The antibody Fv covers a mixed surface on the transcriptional activator HlyU from Pseudomonadota: a helix lined with charged and polar side chains, a patch of strands with exposed isoleucines, and a loop where charged and hydrophobic residues sit side by side. Both the structures and the binding effects here are computed, and none has been checked by experiment.

Target: MSLFSSIKSIFSSAPSSPKEPEILPSEEYQGFTITPAPIQEDGGYRVNGLITKGDRQHDFIRADMLPSSDSCGVEMVRKAKQMIDQQGDGIF

Starting design: VH: EVQLVESGGGLVQPGGSLRLSCAASGFPDDIDNTHWVRQAPGKGLEWVARIYEYYGVARYADSVKGRFTISADTSKNTAYLQMNSLRAEDTAVYYCARGDDSGSGDYDDFEYWGQGTLVTVSS VL: DIQMTQSPSSLSASVGDRVTITCRASQDLSMKGKNFLAWYQQKPGKAPKLLIYWADSLQSGVPSRFSGSGSGTDFTLTISSLQPEDFATYYCQQFLSSIFTFGQGTKVEIK

Here is the predicted structure of the unmutated complex.
């Protein structure tokens, strides 16, 4: 099942809703798959994505806003790796 | 032990300037998302500014935009609030605050607070 | 900016009472099933203390008599049996927007 379909369902609503996430390439880290999906909002891009391992998933969303989707994706991966280093499977 | 310590508060005349410091220690990560929150005497909490140090991104409340500048020095684990063109309504206790990703999973709910430093703007 | 309105502004209660404080946001604070709302306690002369995050998750070390509920725009902090140390001012805070805002506060006083 595609991780991307789970993320897209969030943003099918009226114009007052946030933009559809920009799904970026996944990265593997210590058996976890990290998929950044920045959301364009007023003033930049929100840090957003998905961390998975097998059937388990962690919805990764933050208040952080960055000026580009690429920088936002890099930051999501950086924070996800920190969380995995600190908590391992405990993130689920 | 995790600790945030503010310094640099004091008495200043309207139109003056002051720089506050927030020294962080005991965090597992370098300083990252530091906030300033102020409280005027007998009043509620007002968010002032945030620095996202890694990317150099700052955000400000409208009440201080153009007058205050937040910055950070990661080599010292210290954030700063440069306050220019101070007004009487800026009189407050200024707290620095930071979230902790280990528990809440977000840096923007404020688990850690400093003790506060008083800024008084008076003629 | 997202405006946060607390009710009541103050209340008087006795030890053992159940206390309820509400917070209303000017827009929906939910995203991906999470509500970006926190509750703080502040005693005179002290820094605020985080009680509740994600609207209903109890911060470590906070007594279980504190609970949070609600979603979207309407949120509630409940103290099930008020203790002497709970007389304080309580604030809600949204952390969905990059311009963060607090409610005006609710003072809980001894009756």
């Amino acid at each position: 099942m595609s991780l991307f379909s789970s993320i897209k369902s969030i943003f099918s609503s009226a114009p007052s809703s946030p933009k559809e996430p920009e799904i970026l390439p996944s990265e593997e880290y210590q058996g976890f798959t990290i998929t950044p999906a920045p959301i364009q909002e007023d003033g930049g891009y929100r840090v957003n994505g998905l961390i998975t391992k097998g059937d388990r998933q962690h919805d990764f969303i933050r208040a952080d806003m960055l000026p580009s989707s690429d920088s936002c994706g890099v930051e999501m991966v950086r924070k996800a790796k920190q969380m995995i280093d600190q908590q391992g499977d405990g993130i689920f | 032990e995790v600790q945030l310590v503010e310094s640099g508060g004091g008495l200043v005349q309207p139109g003056g300037s002051l720089r506050l410091s927030c020294a962080a220690s005991g965090f597992p990560d370098d300083i990252d998302n530091t906030h300033w929150v102020r409280q005027a005497p007998g009043k509620g909490l007002e968010w002032v500014a945030r620095i996202y140090e890694y990317y150099g991104v700052a955000r400000y409340a409208d009440s201080v935009k153009g007058r205050f500048t937040i910055s950070a020095d990661t080599s010292k684990n210290t954030a700063y609030l440069q306050m220019n063109s101070l007004r009487a309504e800026d009189t407050a206790v200024y707290y620095c605050a930071r979230g902790d990703d280990s528990g809440s999973g977000d840096y923007d709910d404020f688990e850690y607070w400093g003790q506060g430093t008083l800024v008084t703007v008076s003629s | 900016d997202i405006q946060m309105t607390q009710s009541p502004s103050s209340l008087s209660a006795s030890v053992g009472d159940r206390v309820t404080i509400t917070c209303r946001a000017s827009q929906d604070l939910s995203m991906k099933g999470k509500n970006f709302l926190a509750w703080y306690q502040q005693k005179p002369g002290k820094a605020p203390k985080l009680l509740i995050y994600w609207a209903d998750s109890l911060q470590s070390g906070v007594p279980s008599r504190f609970s949070g509920s609600g979603s979207g725009t309407d949120f509630t902090l409940t103290i099930s049996s008020l203790q002497p140390e709970d007389f304080a001012t309580y604030y809600c805070q949204q952390f969905l927007s990059s311009i963060f805002t607090f409610g005006q506060g609710t003072k809980v006083e001894i009756k």

Numbering is sequential along each chain, with no antibody scheme. Binder residues are marked heavy or light, and unmarked residues are the target's. Each mutant is built on and compared with the incumbent, the best design so far, and its swaps carry forward only if it takes over.

Heavy Y52->N/Y107->S is a predicted gain for binding and becomes the incumbent. In CDR-H2, heavy Y52 lies against D64, L66, E75 and K79 and hydrogen-bonds to E75, while the asparagine simply hydrogen-bonds to D64. In CDR-H3, the serine trades a ring resting on K79 for a hydrogen bond to it. Heavy D101 also gains a salt bridge to K79, and heavy D29 a hydrogen bond to Q86. Smaller side chains may let polar partners approach, though neither swap can take sole credit.

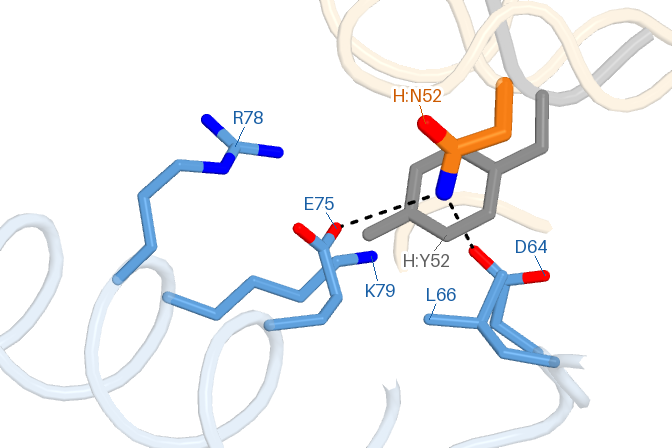
Heavy Y52->N near D64, L66, E75 and K79, with the old side chain gray, the new one orange and target residues blue. These views use one predicted model apiece and draw its polar contacts as dashes; a bond that most other predictions lack is treated as absent in the text.

Light K34->L/F36->D, in CDR-L1, probably makes a much worse binder, going by the prediction. Light K34 rests on I61 and light F36 covers I61, R62 and A63, but neither replacement keeps a stable contact. Uncovering the hydrophobic I61 is a likely cost, since a short carboxylate cannot stand in for a phenyl ring.

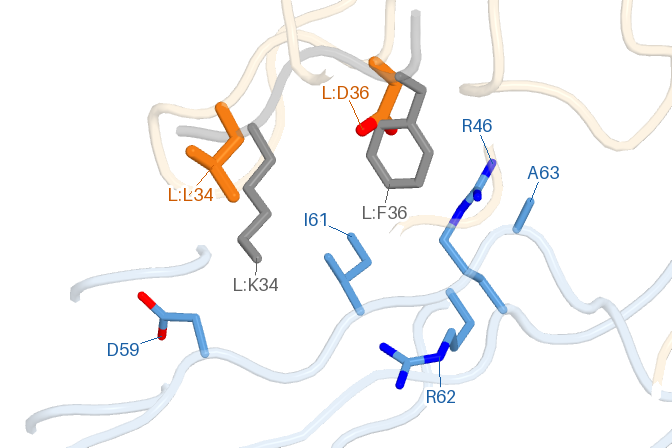
Light K34->L/F36->D beside I61, R62 and A63.

In terms of modelled binding, heavy D29->G/Y55->R is neither a gain nor a loss. Glycine gives up CDR-H1's contact with Q82 and hydrogen bond to Q86. Heavy Y55 lies along L66, S71 and E75, bonding to the helix backbone, whereas arginine stays on L66 and forms a salt bridge with E75, close to the positive R78. The new bridge may offset the losses.

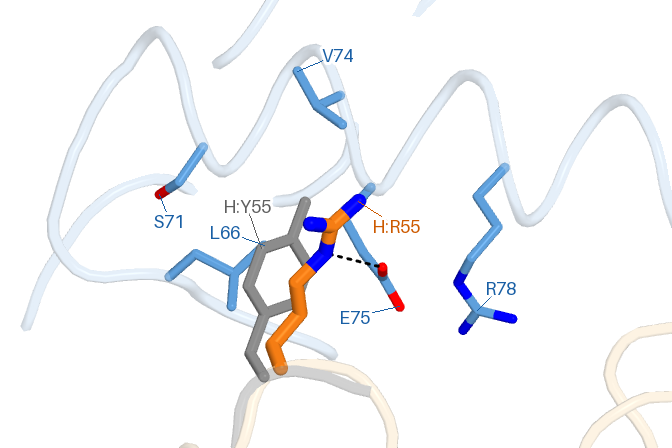
Heavy Y55->R among L66, S71, V74, E75 and R78.

With heavy D29->K/Y55->N in place, the target is predicted to be engaged about as well as by the incumbent. The lysine lets go of Q82 and Q86, and the asparagine only grazes L66. Nothing obvious compensates, which suggests that neither original side chain is essential here.

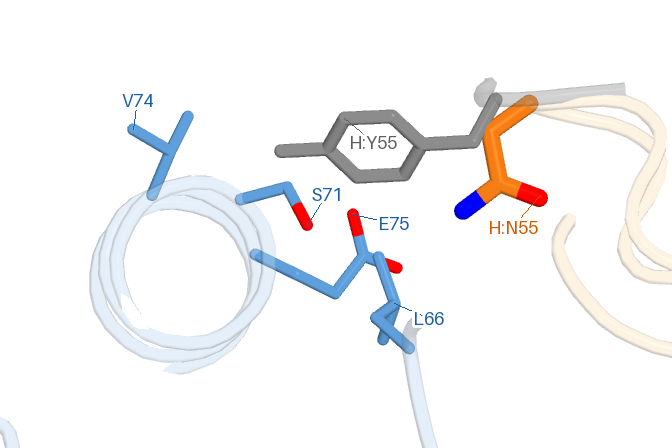
Heavy Y55->N facing L66, S71, V74 and E75.

Heavy G103->Y/S107->D is computed to be binding-neutral. The tyrosine settles against Q87, which glycine hardly reaches. The aspartate turns a hydrogen bond with K79 into a salt bridge, but sits near the acidic D64 and E75. Attraction and repulsion plausibly cancel, and heavy D29 also loses its bond to Q86.

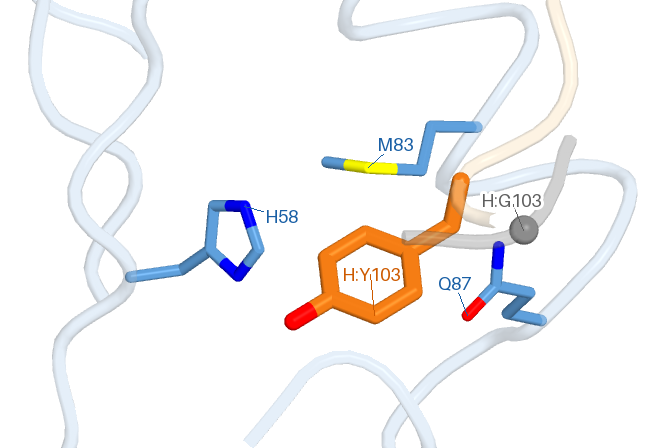
Heavy G103->Y with H58, M83 and Q87.

Heavy V57->P/G105->S is, as modelled, probably a worse binder. Both positions only skim the target before and after, yet hydrogen bonds vanish from heavy N52 to D64, heavy Y55 to the E75 backbone, and heavy S107 to K79. Adding proline and removing glycine both restrict a backbone, so altered loop shape is a reasonable guess.

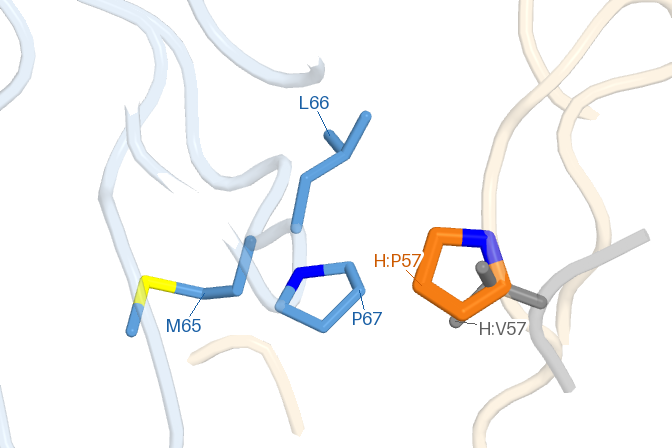
Heavy V57->P next to M65, L66 and P67.

For predicted binding, heavy Y54->E/G103->K lands level with the incumbent. Heavy Y54 leans on R78, and glutamate replaces that with a salt bridge while approaching the like-charged E75. The lysine merely brushes Q87. Hydrogen bonds to Q86, E75 and K79 disappear elsewhere, perhaps using up whatever the bridge earns.

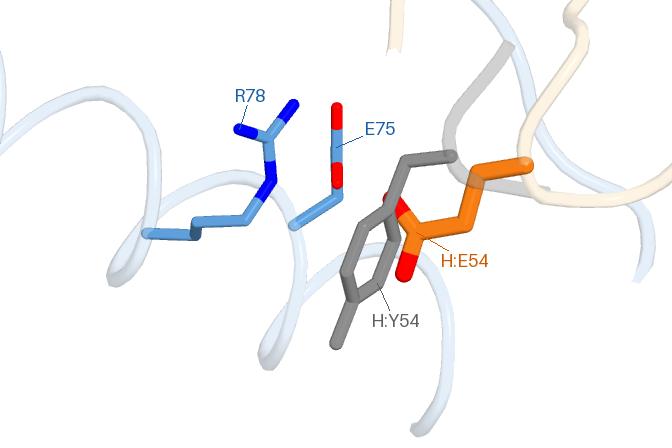
Heavy Y54->E beside E75 and R78.

With heavy D108->N/light M31->L, the modelled Fv holds the target about as well as the incumbent does. Heavy 108 touches A63 with or without its charge. Leucine keeps the methionine's contacts with R46 and I61 but misses E41, and light K32 loses its salt bridge to D59. These conservative swaps seem to preserve the packing that matters.

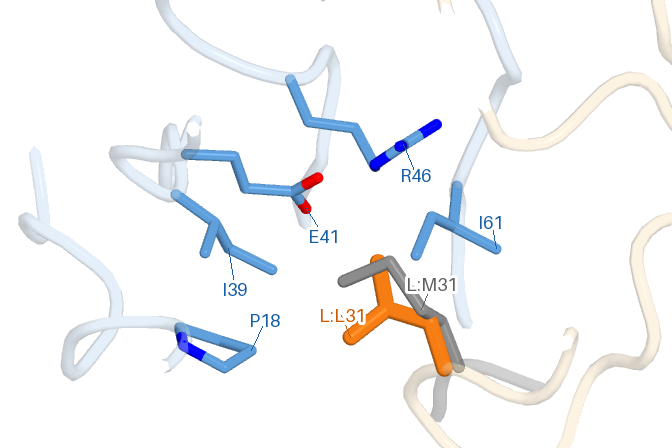
Light M31->L among I39, E41, R46 and I61.

Heavy D100->G/S107->A is neutral for predicted binding. Heavy 100 has no lasting contact either way, and alanine cannot make the serine's hydrogen bond to K79. CDR-H3 finds other partners, which may compensate: heavy D106 leaves R62 and A63 for H58, and the heavy D101 backbone bonds to Q87.

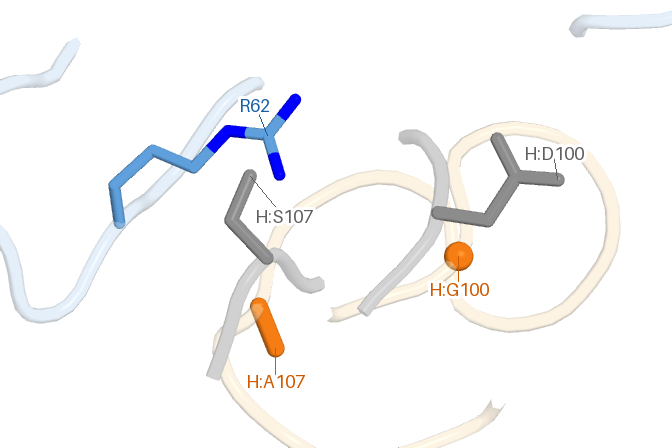
Heavy D100->G/S107->A near R62, with the old binder laid onto the new pose.

The prediction for heavy Y54->D/light K32->Y is probably a worse binder. The aspartate loses touch with R78. Light K32 hydrogen-bonds to N48 and the G49 backbone and pairs with D59, while tyrosine exchanges those links for packing against I7, I10, I39 and I61. Extra hydrophobic contact apparently fails to cover the combined losses.

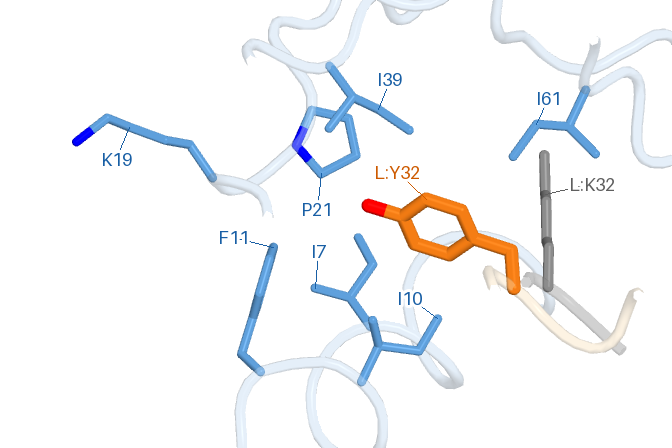
Light K32->Y with I7, I10, I39 and I61.

In terms of computed binding, heavy V57->L/S104->G is an improvement, and it becomes the incumbent. Leucine skims L66 and P67 where valine skims only L66, and heavy 104 stays at the fringe of Q87. The contacts don't explain this gain.

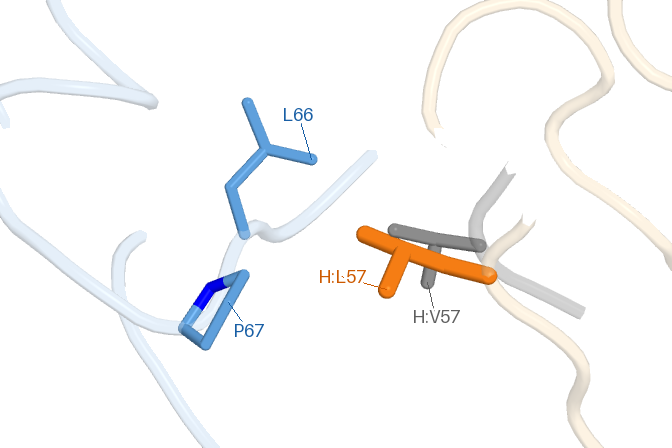
Heavy V57->L alongside L66 and P67.

With heavy D32->I/light K32->E in place, predicted engagement is far worse than the incumbent's. Isoleucine meets E75, where the aspartate only grazed K79. Glutamate stays on I61 but drops the lysine's hydrogen bond to N48, and both heavy R50 and heavy N52 lose their links to D64. Reversing a charge near the acidic D59 is a plausible culprit, though putting isoleucine against a charged helix may hurt too.

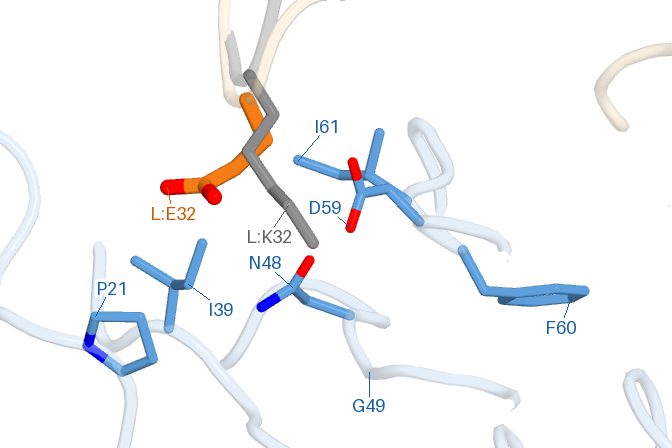
Light K32->E near N48, G49, D59 and I61.

Heavy N52->Y/light M31->L is a predicted loss for binding. The restored tyrosine lies on D64, L66 and E75 and bonds to E75, but the asparagine's hydrogen bond and heavy R50's salt bridge to D64 both go. Leucine gives up P18, I39 and E41. Since it was tolerated in an earlier pairing, bulk at heavy 52 is the likelier cause.

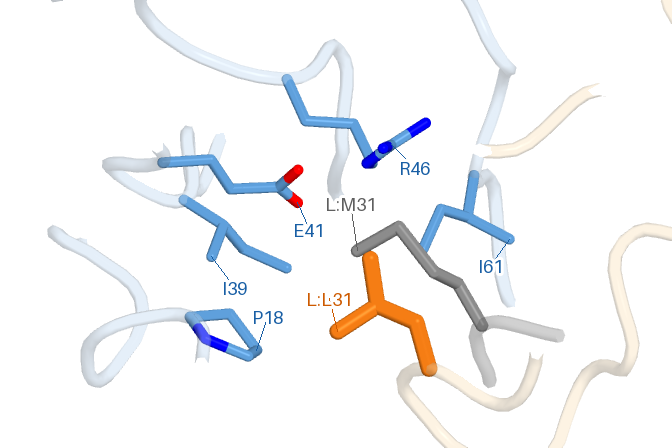
Light M31->L with P18, I39, E41, R46 and I61.

Heavy D32->N/light L96->R comes out of the prediction as probably a neutral change. Heavy 32 remains marginal to K79. In CDR-L3, the hydrogen bond to R46 comes from the binder's backbone and survives the swap. Arginine adds a salt bridge to E41 but brings positive charge close to R46, which looks like an even trade.

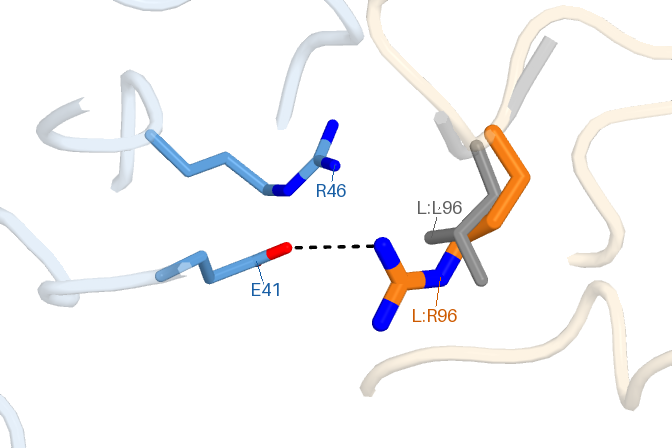
Light L96->R beside E41 and R46.

For modelled binding, heavy N52->R/D101->R is a large step backward. Heavy R52 forms salt bridges with D64 and E75, though it nears R78, and heavy N33 loses its bond to D64. Heavy D101 bridges R62 and K79, whereas arginine there holds nothing. Repulsion from those basic residues is a likely cause, and bulk at heavy 52 may add to it.

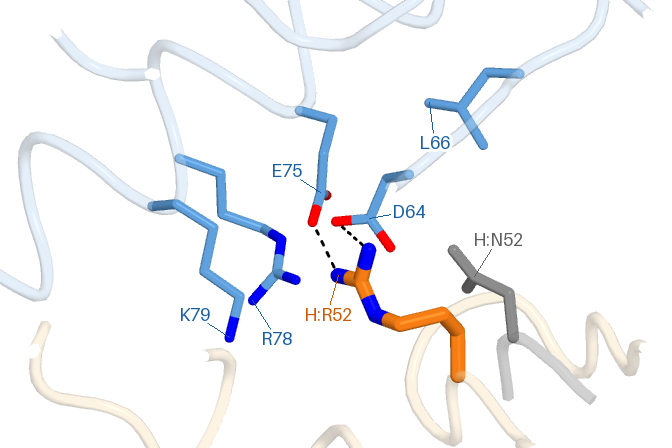
Heavy N52->R among D64, E75, R78 and K79.

With heavy Y55->E/G104->S, the target is expected to be engaged less well than by the incumbent. Glutamate keeps L66 but loses the tyrosine's packing and hydrogen bond with E75, and serine drifts clear of Q87. Arginine and asparagine were tolerated at heavy 55, so an acid near E75 is more suspect than the missing ring. The serine also undoes part of an earlier gain.

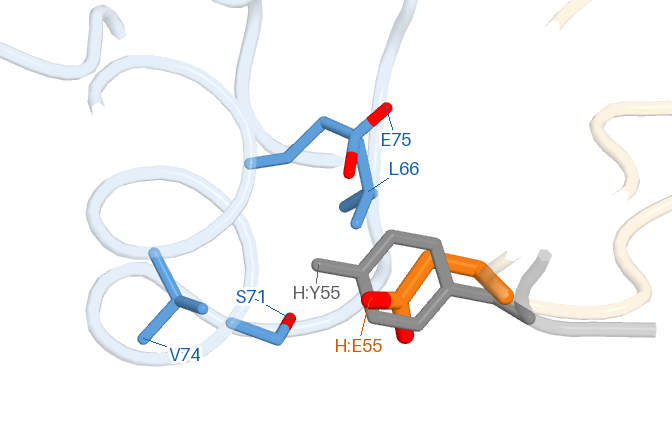
Heavy Y55->E facing L66, S71, V74 and E75.

Heavy S102->Y/light F36->E is a large predicted loss for binding. Tyrosine keeps the contact with Q86 and the backbone bond to Q87, but loses the serine's hydrogen bond to Q86. Glutamate abandons R62 and A63 and scarcely reaches I61, while heavy D106 comes off A63. An acid at light 36 again accompanies a steep drop, pointing to the phenylalanine without isolating it.

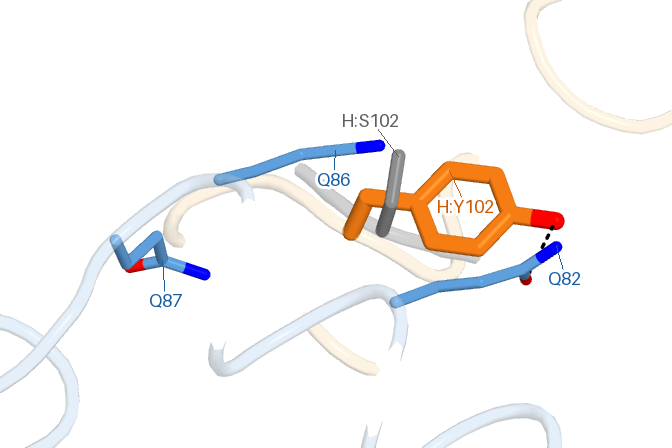
Heavy S102->Y next to Q82, Q86 and Q87.

Heavy N52->D/Y54->R is probably a better binder, by the prediction, and takes over as incumbent. The aspartate loses the hydrogen bond to D64 and sits near its negative charge, while arginine, like the tyrosine before it, lies against the positive R78. Heavy D29 gains a salt bridge to R78, which may help, but the local contacts don't account for the result.

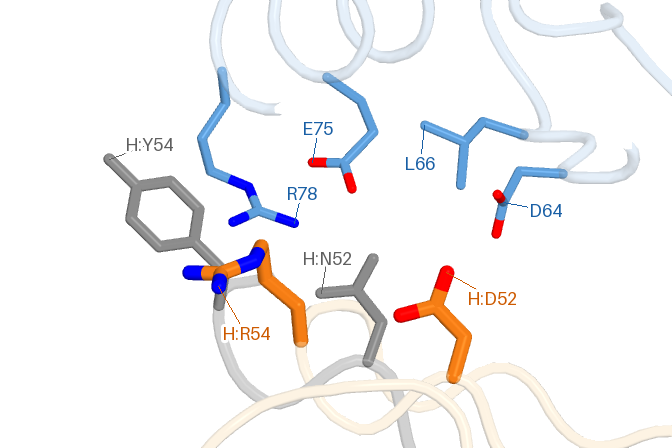
Heavy N52->D/Y54->R with D64, L66, E75 and R78.

That mutant is the best overall and is predicted to bind far better than the start, with a confidently modelled interface. Its net swaps are heavy Y52->D/Y54->R/V57->L/S104->G/Y107->S.

Final design: VH: EVQLVESGGGLVQPGGSLRLSCAASGFPDDIDNTHWVRQAPGKGLEWVARIDERYGLARYADSVKGRFTISADTSKNTAYLQMNSLRAEDTAVYYCARGDDSGGGDSDDFEYWGQGTLVTVSS VL: DIQMTQSPSSLSASVGDRVTITCRASQDLSMKGKNFLAWYQQKPGKAPKLLIYWADSLQSGVPSRFSGSGSGTDFTLTISSLQPEDFATYYCQQFLSSIFTFGQGTKVEIK

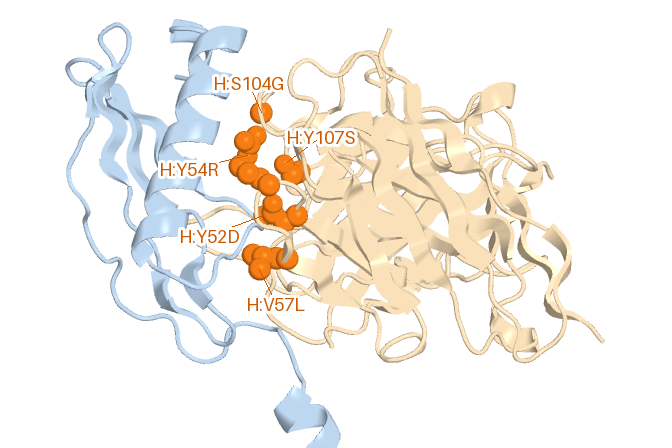
The whole final complex, with the target pale blue, the binder pale orange and side chains that differ from the start as orange spheres.

Because the swaps come in pairs, preferences at single positions are inferences. On the light chain, the predictions favor an aromatic ring at light 36 over I61, R62 and A63, and a lysine at light 32 reaching N48, with light M31 and light K34 helping to cover I61. On the heavy chain, they favor an acid at heavy 101 between R62 and K79, and small polar side chains at heavy 52 and heavy 107, with heavy N33 and heavy R50 holding D64. Arginine at heavy 54, leucine at heavy 57 and glycine at heavy 104 belong to favored pairs, for less clear reasons.

The predictions disfavor acids at light 36, light 32 and possibly heavy 55, bulk at heavy 52, positive charge at heavy 101, and possibly proline at heavy 57. They also give little reward for simply adding a salt bridge, probably because this target's acids and bases lie so close together that a side chain reaching for one often meets the other.